Designing a minibinder against a response regulatory domain-containing protein

The target is a response regulatory domain-containing protein from Alphaproteobacteria.

Target sequence, possibly one domain of the protein: MSMILVVDDDPTVRMIAAEILTTAGHQVIEAADGDEALTLVAANAFDLVVLDMLMPNKDGLETIVELRRARPQIRILAISSGGRMDASQLLRMALVFGADETMAKPLRSEAFSEAVSRLLSRAGVEPDPKSVAAELSAAPGVRGRSF

Starting binder sequence: SEEDEEEYEYLKAKLIHVYKLFEKMLRERILPVDPEKLEEKFDILKELIEEVHEEEEGEEMRRKIFRKIEEYLDELEEDLREARREKRERERRQ

The two are predicted to dock like this:
Amino acid sequence: MSMILVVDDDPTVRMIAAEILTTAGHQVIEAADGDEALTLVAANAFDLVVLDMLMPNKDGLETIVELRRARPQIRILAISSGGRMDASQLLRMALVFGADETMAKPLRSEAFSEAVSRLLSRAGVEPDPKSVAAELSAAPGVRGRSF
Amino acid sequence: SEEDEEEYEYLKAKLIHVYKLFEKMLRERILPVDPEKLEEKFDILKELIEEVHEEEEGEEMRRKIFRKIEEYLDELEEDLREARREKRERERRQ
């Protein structure tokens, strides 16, 4: 059993996601925007946040940045409406900003459950940090790249 | 438009500049925790800049994405320069 926060301004999406996740045995809390999500994350220990990138009040990318600062170890699954290039672009930006995985809506039960299970089972793997200072190490091996 | 083309050229130049700074730091052995992940992020950004530039519709979304890429690159550049300054300061103290 894990504690999962679902953040989406669409109550139907929240209800569908919560039903899938509670059927899989997880505890789900919902938020309608990024500010509510950050308030909840400050007060509770979540294992995973499912975050809609297209919300009217707070930028999804900004929410990822703030989540990483507040809870560096939290897993983030970024979601967005599918079927357009701009949705794909936002999800790839989410990966740059520190989301662990992405998924296009509509949320399909099997695929969504599998992604959540995968993210929750990443014991000992650091979430993708935003800051290079958090990424510094002594291990060489990166090759130069032509642009 | 001319404004869009200028923004695109600016972002391309900025991406190359920050990538070269990253390469320089690798040669100086100031390494990120996961250099391959950071290389992947540079690849994603390069692809996004080209794709968003070629998009004929969604001007507001294009400018939002370009602004966010610029913000990320600014912050990454500052983080890289700070890491380099900190290493040099530690070396002087030894």
């Amino acid at each position: 059993m894990s504690m999962i926060l679902v953040v989406d301004d669409d109550p139907t999406v929240r209800m569908i996601a919560a039903e899938i996740l509670t059927t899989a045995g997880h505890q789900v809390i919902e938020a309608a925007d990024g500010d509510e999500a950050l308030t909840l994350v400050a007060a509770n220990a979540f294992d995973l946040v499912v975050l809609d990138m297209l919300m009217p009040n707070k930028d999804g990318l900004e929410t990822i940045v703030e989540l990483r600062r507040a809870r560096p170890q939290i897993r983030i699954l970024a979601i967005s409406s599918g079927g357009r290039m701009d949705a794909s672009q936002l999800l790839r930006m989410a990966l740059v900003f520190g989301a662990d995985e992405t998924m296009a809506k509509p949320l399909r039960s099997e695929a969504f459950s599998e992604a959540v299970s995968r993210l929750l089972s990443r014991a000992g793997v650091e979430p993708d940090p935003k800051s290079v200072a958090a990424e510094l190490s002594a291990a060489p091996g990166v090759r130069g790249r032509s642009f | 438009s001319e404004e869009d083309e200028e923004e695109y050229e600016y972002l391309k130049a900025k991406l190359i500049h920050v990538y070269k700074l990253f390469e320089k730091m690798l040669r100086e052995r100031i390494l990120p925790v996961d250099p391959e992940k950071l290389e992947e992020k540079f690849d994603i950004l390069k692809e996004l800049i080209e794709e968003v530039h070629e998009e004929e519709e969604g001007e507001e979304m294009r400018r939002k994405i370009f602004r966010k890429i610029e913000e990320y690159l600014d912050e990454l550049e500052e983080d890289l320069r700070e890491a380099r300054r900190e290493k040099r300061e530690r070396e002087r103290r030894q």

Every structure and binding effect described here is a computer prediction, and none is measured.

Problem 1. The starting binder is the first parent. What happens when it receives R29I+V52A+E55L, which alters two loop positions and one in helix 2?

Solution. Predicted affinity falls sharply. In the parent, binder Val52 rests against target Gln89 and binder Glu55 against target Met85, while binder Arg29 has no lasting partner. The new design cannot be placed reliably on the target, so its contacts cannot show which mutation is responsible. The parent stays.

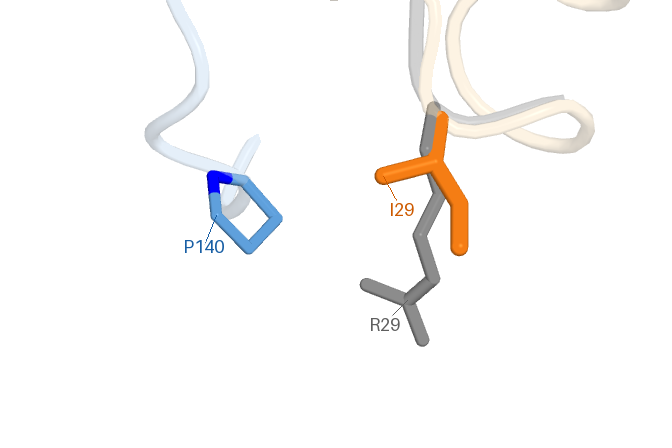
R29I is overlaid on the parent's pose near target Pro140, with the old side chain in gray, the new one in orange and the target in blue. These views use one predicted model apiece and draw its polar contacts as dashes; the text goes by what most predictions agree on, which may be fewer bonds.

Problem 2. How does the binder fare with L26F+K41N+K68V, one mutation in each helix?

Solution. The combination is predicted to be severely damaging and is dropped. In the parent, binder Lys41 forms salt bridges with target Asp128 and Glu135 and hydrogen bonds to the target backbone at Val96 and Pro129. Binder Lys68 pairs with target Asp59, and binder Leu26 touches target Val142. No dependable complex emerges after the change. Losing long, positive side chains beside target acids is a plausible cause, though the mutations are not separated.

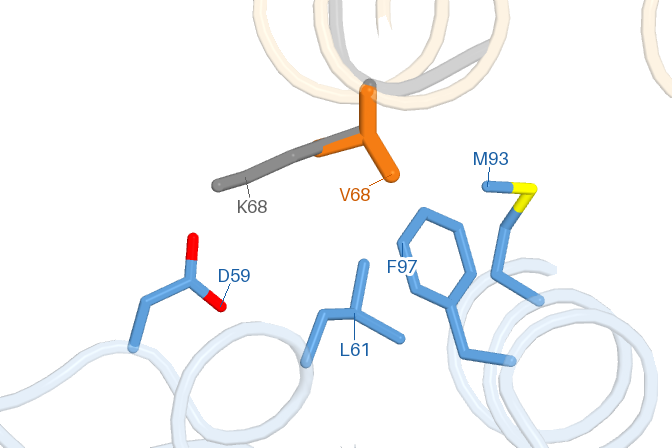
K68V is superimposed on the parent's pose beside target Asp59, Leu61, Met93 and Phe97.

Problem 3. What does Y72D, in binder helix 3, do on its own?

Solution. Predicted affinity falls steeply, and the parent is kept. Binder Tyr72 lies against target Val96, Phe97 and Lys130, whereas the aspartate design has no clear binding mode. Aspartate probably covers too little of this largely nonpolar patch, and its charge is costly to remove from water.

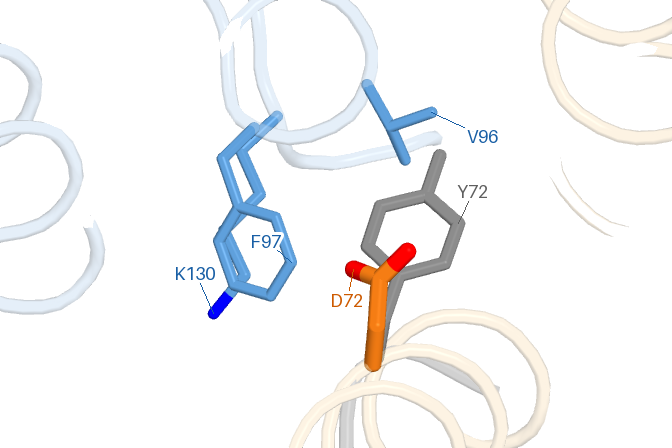
Y72D is laid onto the parent's pose next to target Val96, Phe97 and Lys130.

Problem 4. I65F puts an aromatic ring earlier in helix 3. What follows?

Solution. The mutation is predicted to be tolerated, with no clear gain, and is not adopted. Binder Ile65 touches target Gln89 and Met93; the phenylalanine keeps Met93 and reaches target Met85 and Leu90. Binder Glu55 gains a hydrogen bond to target Gln89, but other contacts disappear, including that of binder Met61 with target Leu90. The gains and losses appear to cancel.

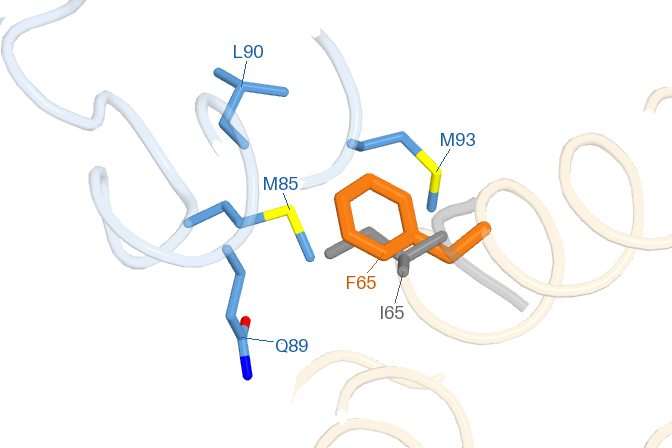
I65F is shown with target Met85, Gln89, Leu90 and Met93.

Problem 5. What is the effect of I16K+D43N+E55Q, in helix 1, helix 2 and the following loop?

Solution. Predicted affinity rises, and this design becomes the parent. Binder Glu55 leaned on target Met85, and its replacement Gln55 hydrogen bonds to target Gln89. An amide can both donate and accept hydrogen bonds, which suits a glutamine partner.

Binder Lys16 and Asn43 give up their predecessors' contacts with target Phe147 and Arg145, respectively, and binder Glu23 and Glu39 also release Arg145. These links to the target's tail therefore seem dispensable here. The new hydrogen bond may help, but the credit belongs to the three mutations together.

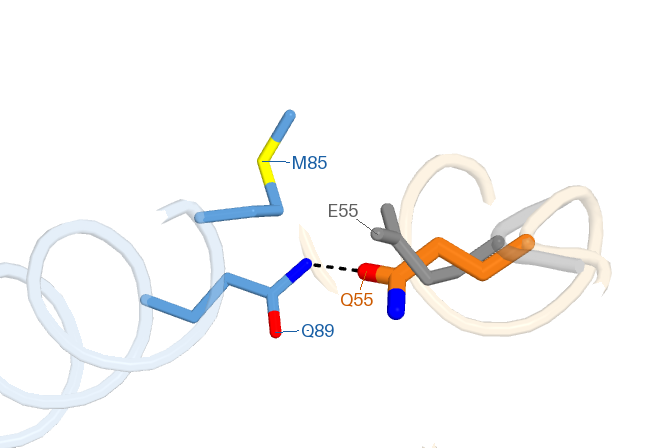
E55Q appears beside target Met85 and Gln89.

Problem 6. How does the new parent respond to Y72F, which removes a hydroxyl group?

Solution. Predicted affinity holds about level, so tyrosine stays. Either ring at binder position 72 sits against target Val96 and Phe97. Taken with the aspartate result, this suggests that the ring does the useful work and the hydroxyl adds little.

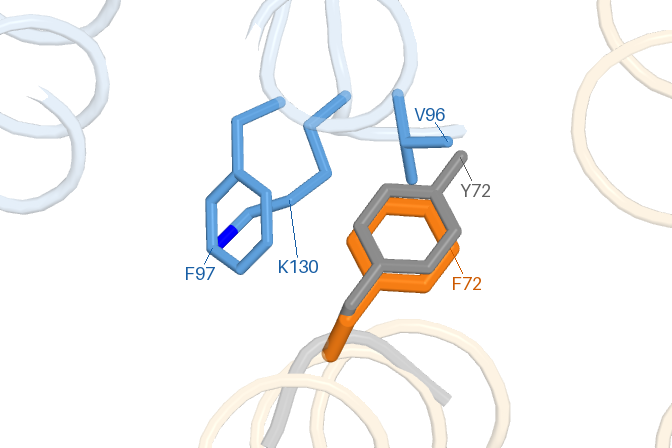
Y72F is drawn with target Val96, Phe97 and Lys130.

Problem 7. What comes of L48D in helix 2?

Solution. It is predicted to be highly damaging and is discarded. Binder Leu48 nestles among target Gln89, Arg92 and Met93, but with aspartate there the binder finds no convincing placement. Although a nearby arginine might seem to invite an acid, the site probably needs a nonpolar group against the methionine and the carbon stems of its neighbours.

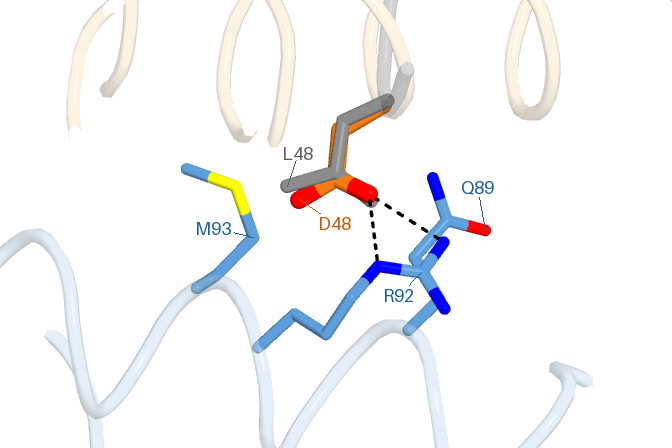
L48D is shown among target Gln89, Arg92 and Met93.

Problem 8. I65L moves a side-chain branch in helix 3. How does the design compare with the parent?

Solution. The swap is predicted to be tolerated, leaving the parent in place. Leucine touches target Gln89 just as isoleucine does. Since phenylalanine is also neutral in the starting binder, position 65 seems to accept several hydrophobic shapes.

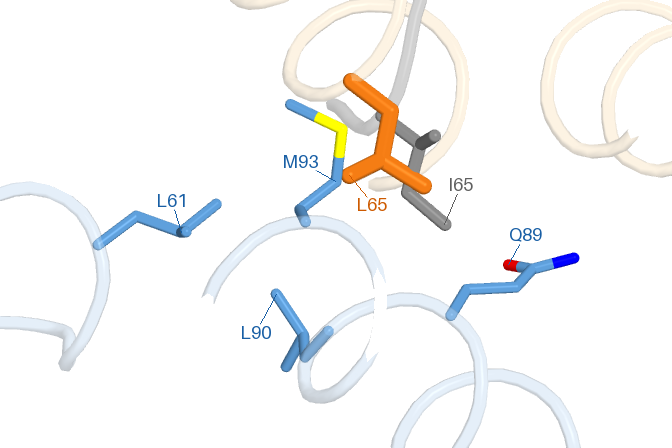
I65L is pictured with target Leu61, Gln89, Leu90 and Met93.

Problem 9. What results from P35A+K68Q+Y72R, spread over helices 2 and 3?

Solution. Predicted affinity falls a long way, and none of these mutations is kept. Binder Lys68 forms salt bridges with target Asp59 and Glu62 and lies along target Leu61 and Phe97; Gln68 loses the bridges and only grazes the area. Binder Arg72 still meets target Val96 and Phe97 and hydrogen bonds to the Val96 backbone, while binder Lys41 loses its own bond there.

Binder Ala35 brushes target Val142, where proline had no stable contact, and binder Lys37 comes close to the like-charged target Arg122. Lost salt bridges and poorly placed positive charges could both contribute, in unknown proportions.

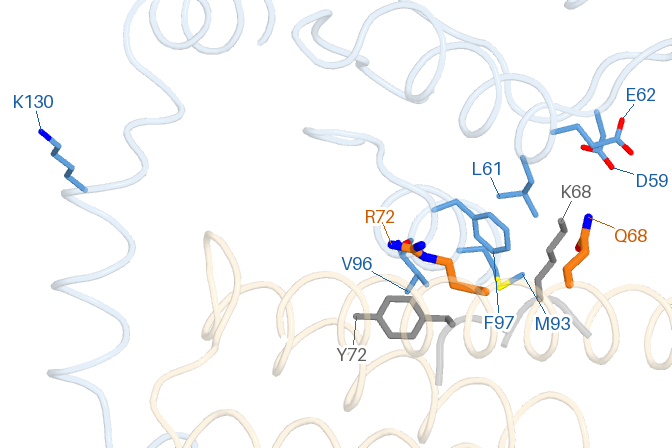
K68Q and Y72R are shown with target residues including Asp59, Glu62, Val96 and Phe97.

Problem 10. How does K41I+I44F+E86M, also in helices 2 and 3, perform?

Solution. The set is predicted to be very damaging, so the parent stands. In the parent, binder Lys41 engages target Asp128 and the Val96 backbone, binder Ile44 fits against target Arg92 and Val96, and binder Glu86 just skims target Ala133. The new complex is too uncertain to read. Isoleucine cannot make lysine's polar bonds, and phenylalanine may crowd its site, but neither explanation is tested alone.

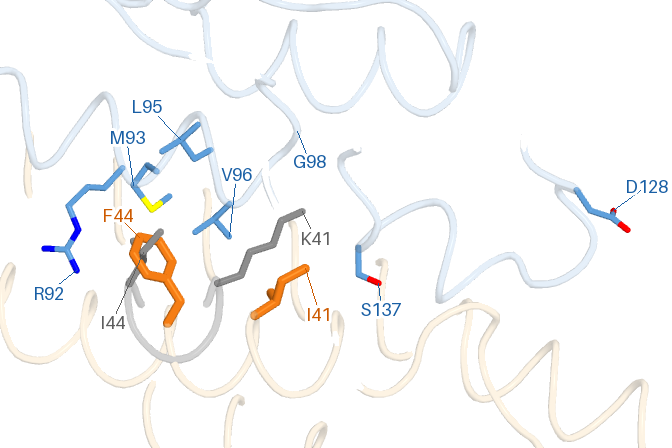
I44F and K41I appear with target residues including Arg92, Val96 and Asp128.

Problem 11. V52Q places an amide near the end of helix 2. What is the outcome?

Solution. Predicted affinity falls, and valine is retained. Binder Val52 makes only glancing contact with target Gln89, whereas Gln52 hydrogen bonds to it, as does binder Glu51. However, binder Ile65 loses Gln89, and binder Lys68 loses target Asp59 and Leu61. The added hydrogen bonds apparently fail to repay the lost packing and salt bridge.

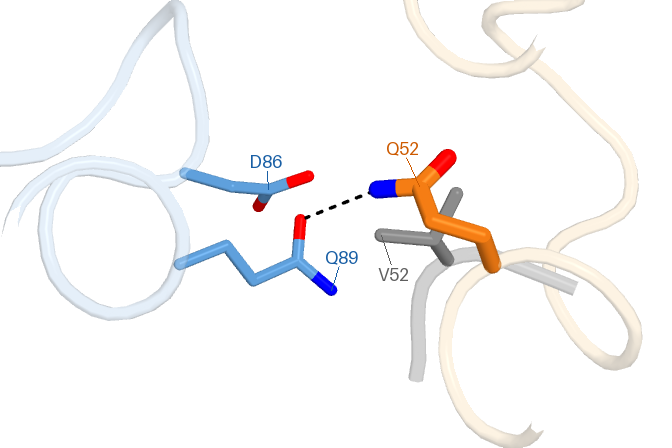
V52Q is drawn beside target Asp86 and Gln89.

Problem 12. What happens with E75I in helix 3?

Solution. This mutation is predicted to be damaging and is left behind. Binder Glu75 forms salt bridges with target Arg69 and Lys130, while isoleucine finds no regular partner. The binder also shifts, gaining a contact with target Met85 but losing packing against target Gln89 and Leu61. An acid seems the better match for this basic patch.

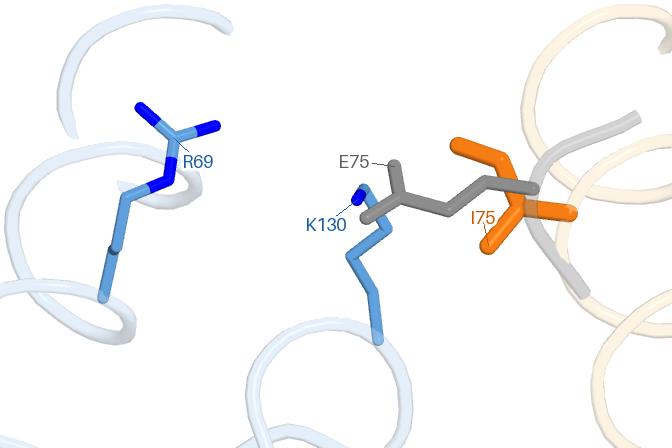
E75I is shown with target Arg69 and Lys130.

Problem 13. One position along, what does L76F do?

Solution. Predicted affinity falls, so leucine remains. Neither Leu76 in the current parent nor Phe76 in the new design touches the target consistently, so direct contacts do not explain the result. The binder does move, perhaps because the larger ring alters how its own helices fit together.

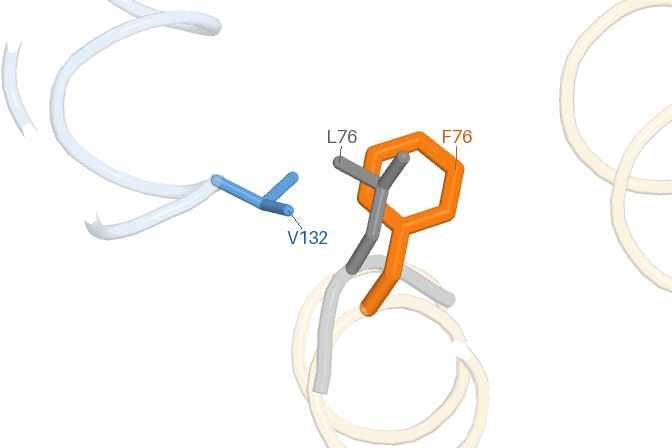
L76F is pictured with target Val132.

Problem 14. E51R reverses a charge in helix 2. How does the design fare?

Solution. There is a large fall in predicted affinity, and the parent is unchanged. Binder Glu51 forms a salt bridge with target Arg92, and the arginine design yields no trustworthy bound arrangement. The likely reason is that an attraction has become a repulsion.

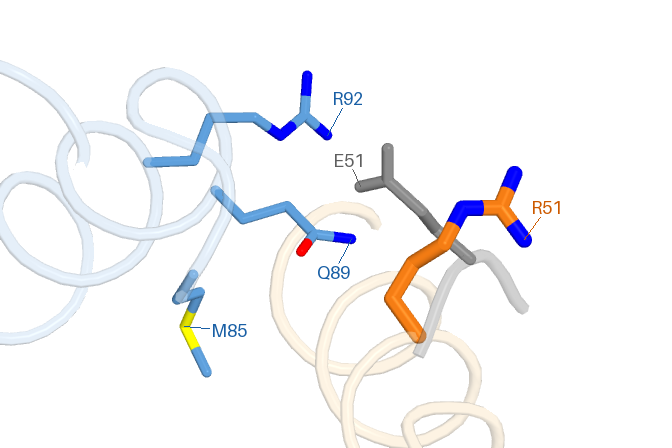
E51R appears with target Met85, Gln89 and Arg92.

Problem 15. What is the effect of K68I alone, in helix 3?

Solution. It is predicted to be strongly damaging and is not carried forward. Isoleucine preserves the nonpolar contacts with target Leu61 and Phe97 but loses the salt bridges to target Asp59 and Glu62. The binder repositions, with its Lys64 picking up Glu62, while its Leu48 and Ile65 lose target Arg92 and Gln89, respectively. Position 68 seems to need lysine's charged tip as well as its carbon stem, which agrees with the designs containing valine or glutamine there.

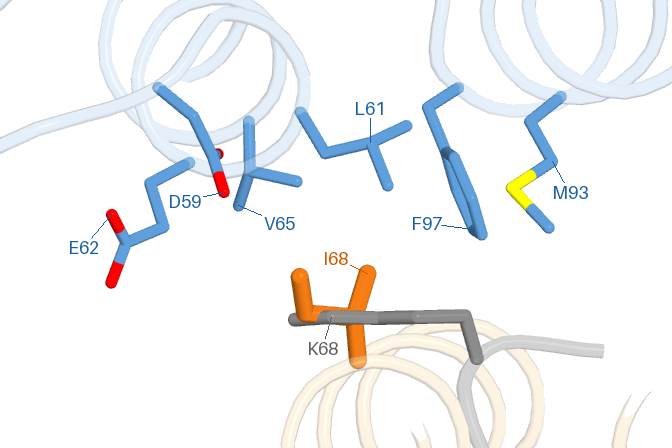
K68I is shown with target residues including Asp59, Leu61, Glu62 and Phe97.

Problem 16. What is the effect of K64Y, one helical turn away?

Solution. The mutation is predicted to be advantageous and is kept. Binder Lys64 offers a salt bridge to target Asp59. Tyr64 hydrogen bonds to that aspartate and also lies against it and target Leu61, as the binder adjusts its position. Tyrosine probably suits this mixed surface because it retains a polar link while covering a nonpolar neighbour.

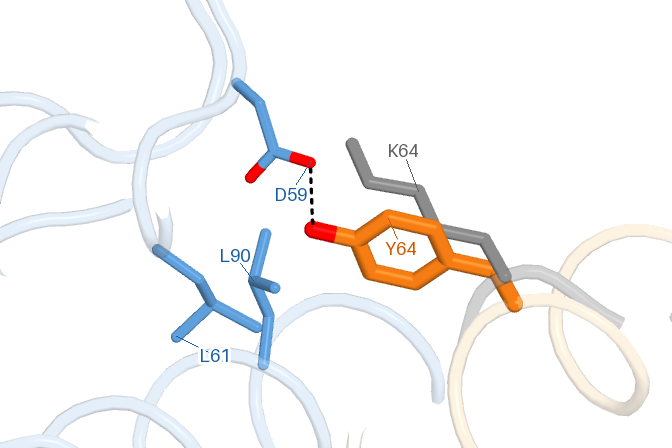
K64Y is drawn with target Asp59, Leu61 and Leu90.

The best design overall carries I16K+D43N+E55Q+K64Y. Its predicted affinity is far above that of the starting binder, and its interface is modelled with confidence.

Final binder sequence: SEEDEEEYEYLKAKLKHVYKLFEKMLRERILPVDPEKLEEKFNILKELIEEVHEQEEGEEMRRYIFRKIEEYLDELEEDLREARREKRERERRQ

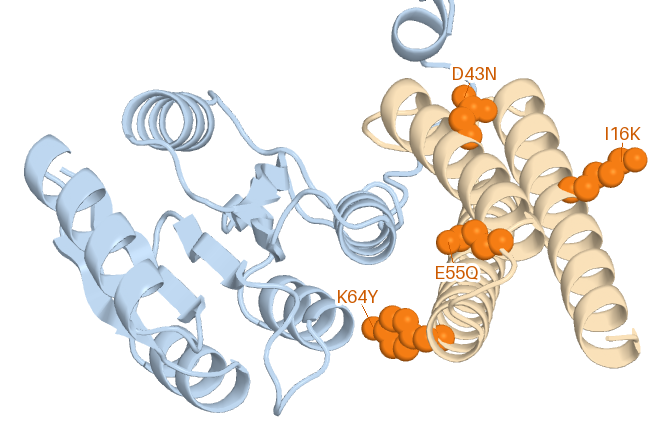
The whole final complex shows the target in pale blue and the binder in pale orange, with side chains that differ from the start as orange spheres.

Against this target, the predictions favor a nonpolar centre supplied by binder helices 2 and 3. Binder Ile44, Leu45, Leu48, Ile65, Ile69 and Tyr72 cover the target helix from Gln89 to Phe97. Leucine suits position 48, either tyrosine or phenylalanine serves at 72, and position 65 accepts isoleucine, leucine or phenylalanine. Positions 45 and 69 are supported only by their modelled contacts.

Around that centre, the predictions favor complementary charges: binder Glu51 for target Arg92, binder Lys68 for target Asp59 and Glu62, and binder Glu75 for target Lys130. They also prefer tyrosine to lysine at binder position 64, beside target Asp59 and Leu61. Binder Lys41 near target Asp128 and binder Gln55 near target Gln89 look useful, though both are tested only in combinations.

The changes to avoid, on these predictions, are aspartate at binder position 48 or 72, a reversed charge at 51, and loss of the charge at 68 or 75. Glutamine at 52 and phenylalanine at 76 carry smaller predicted costs, so a new hydrogen bond or a larger side chain is best judged by what happens across the whole interface.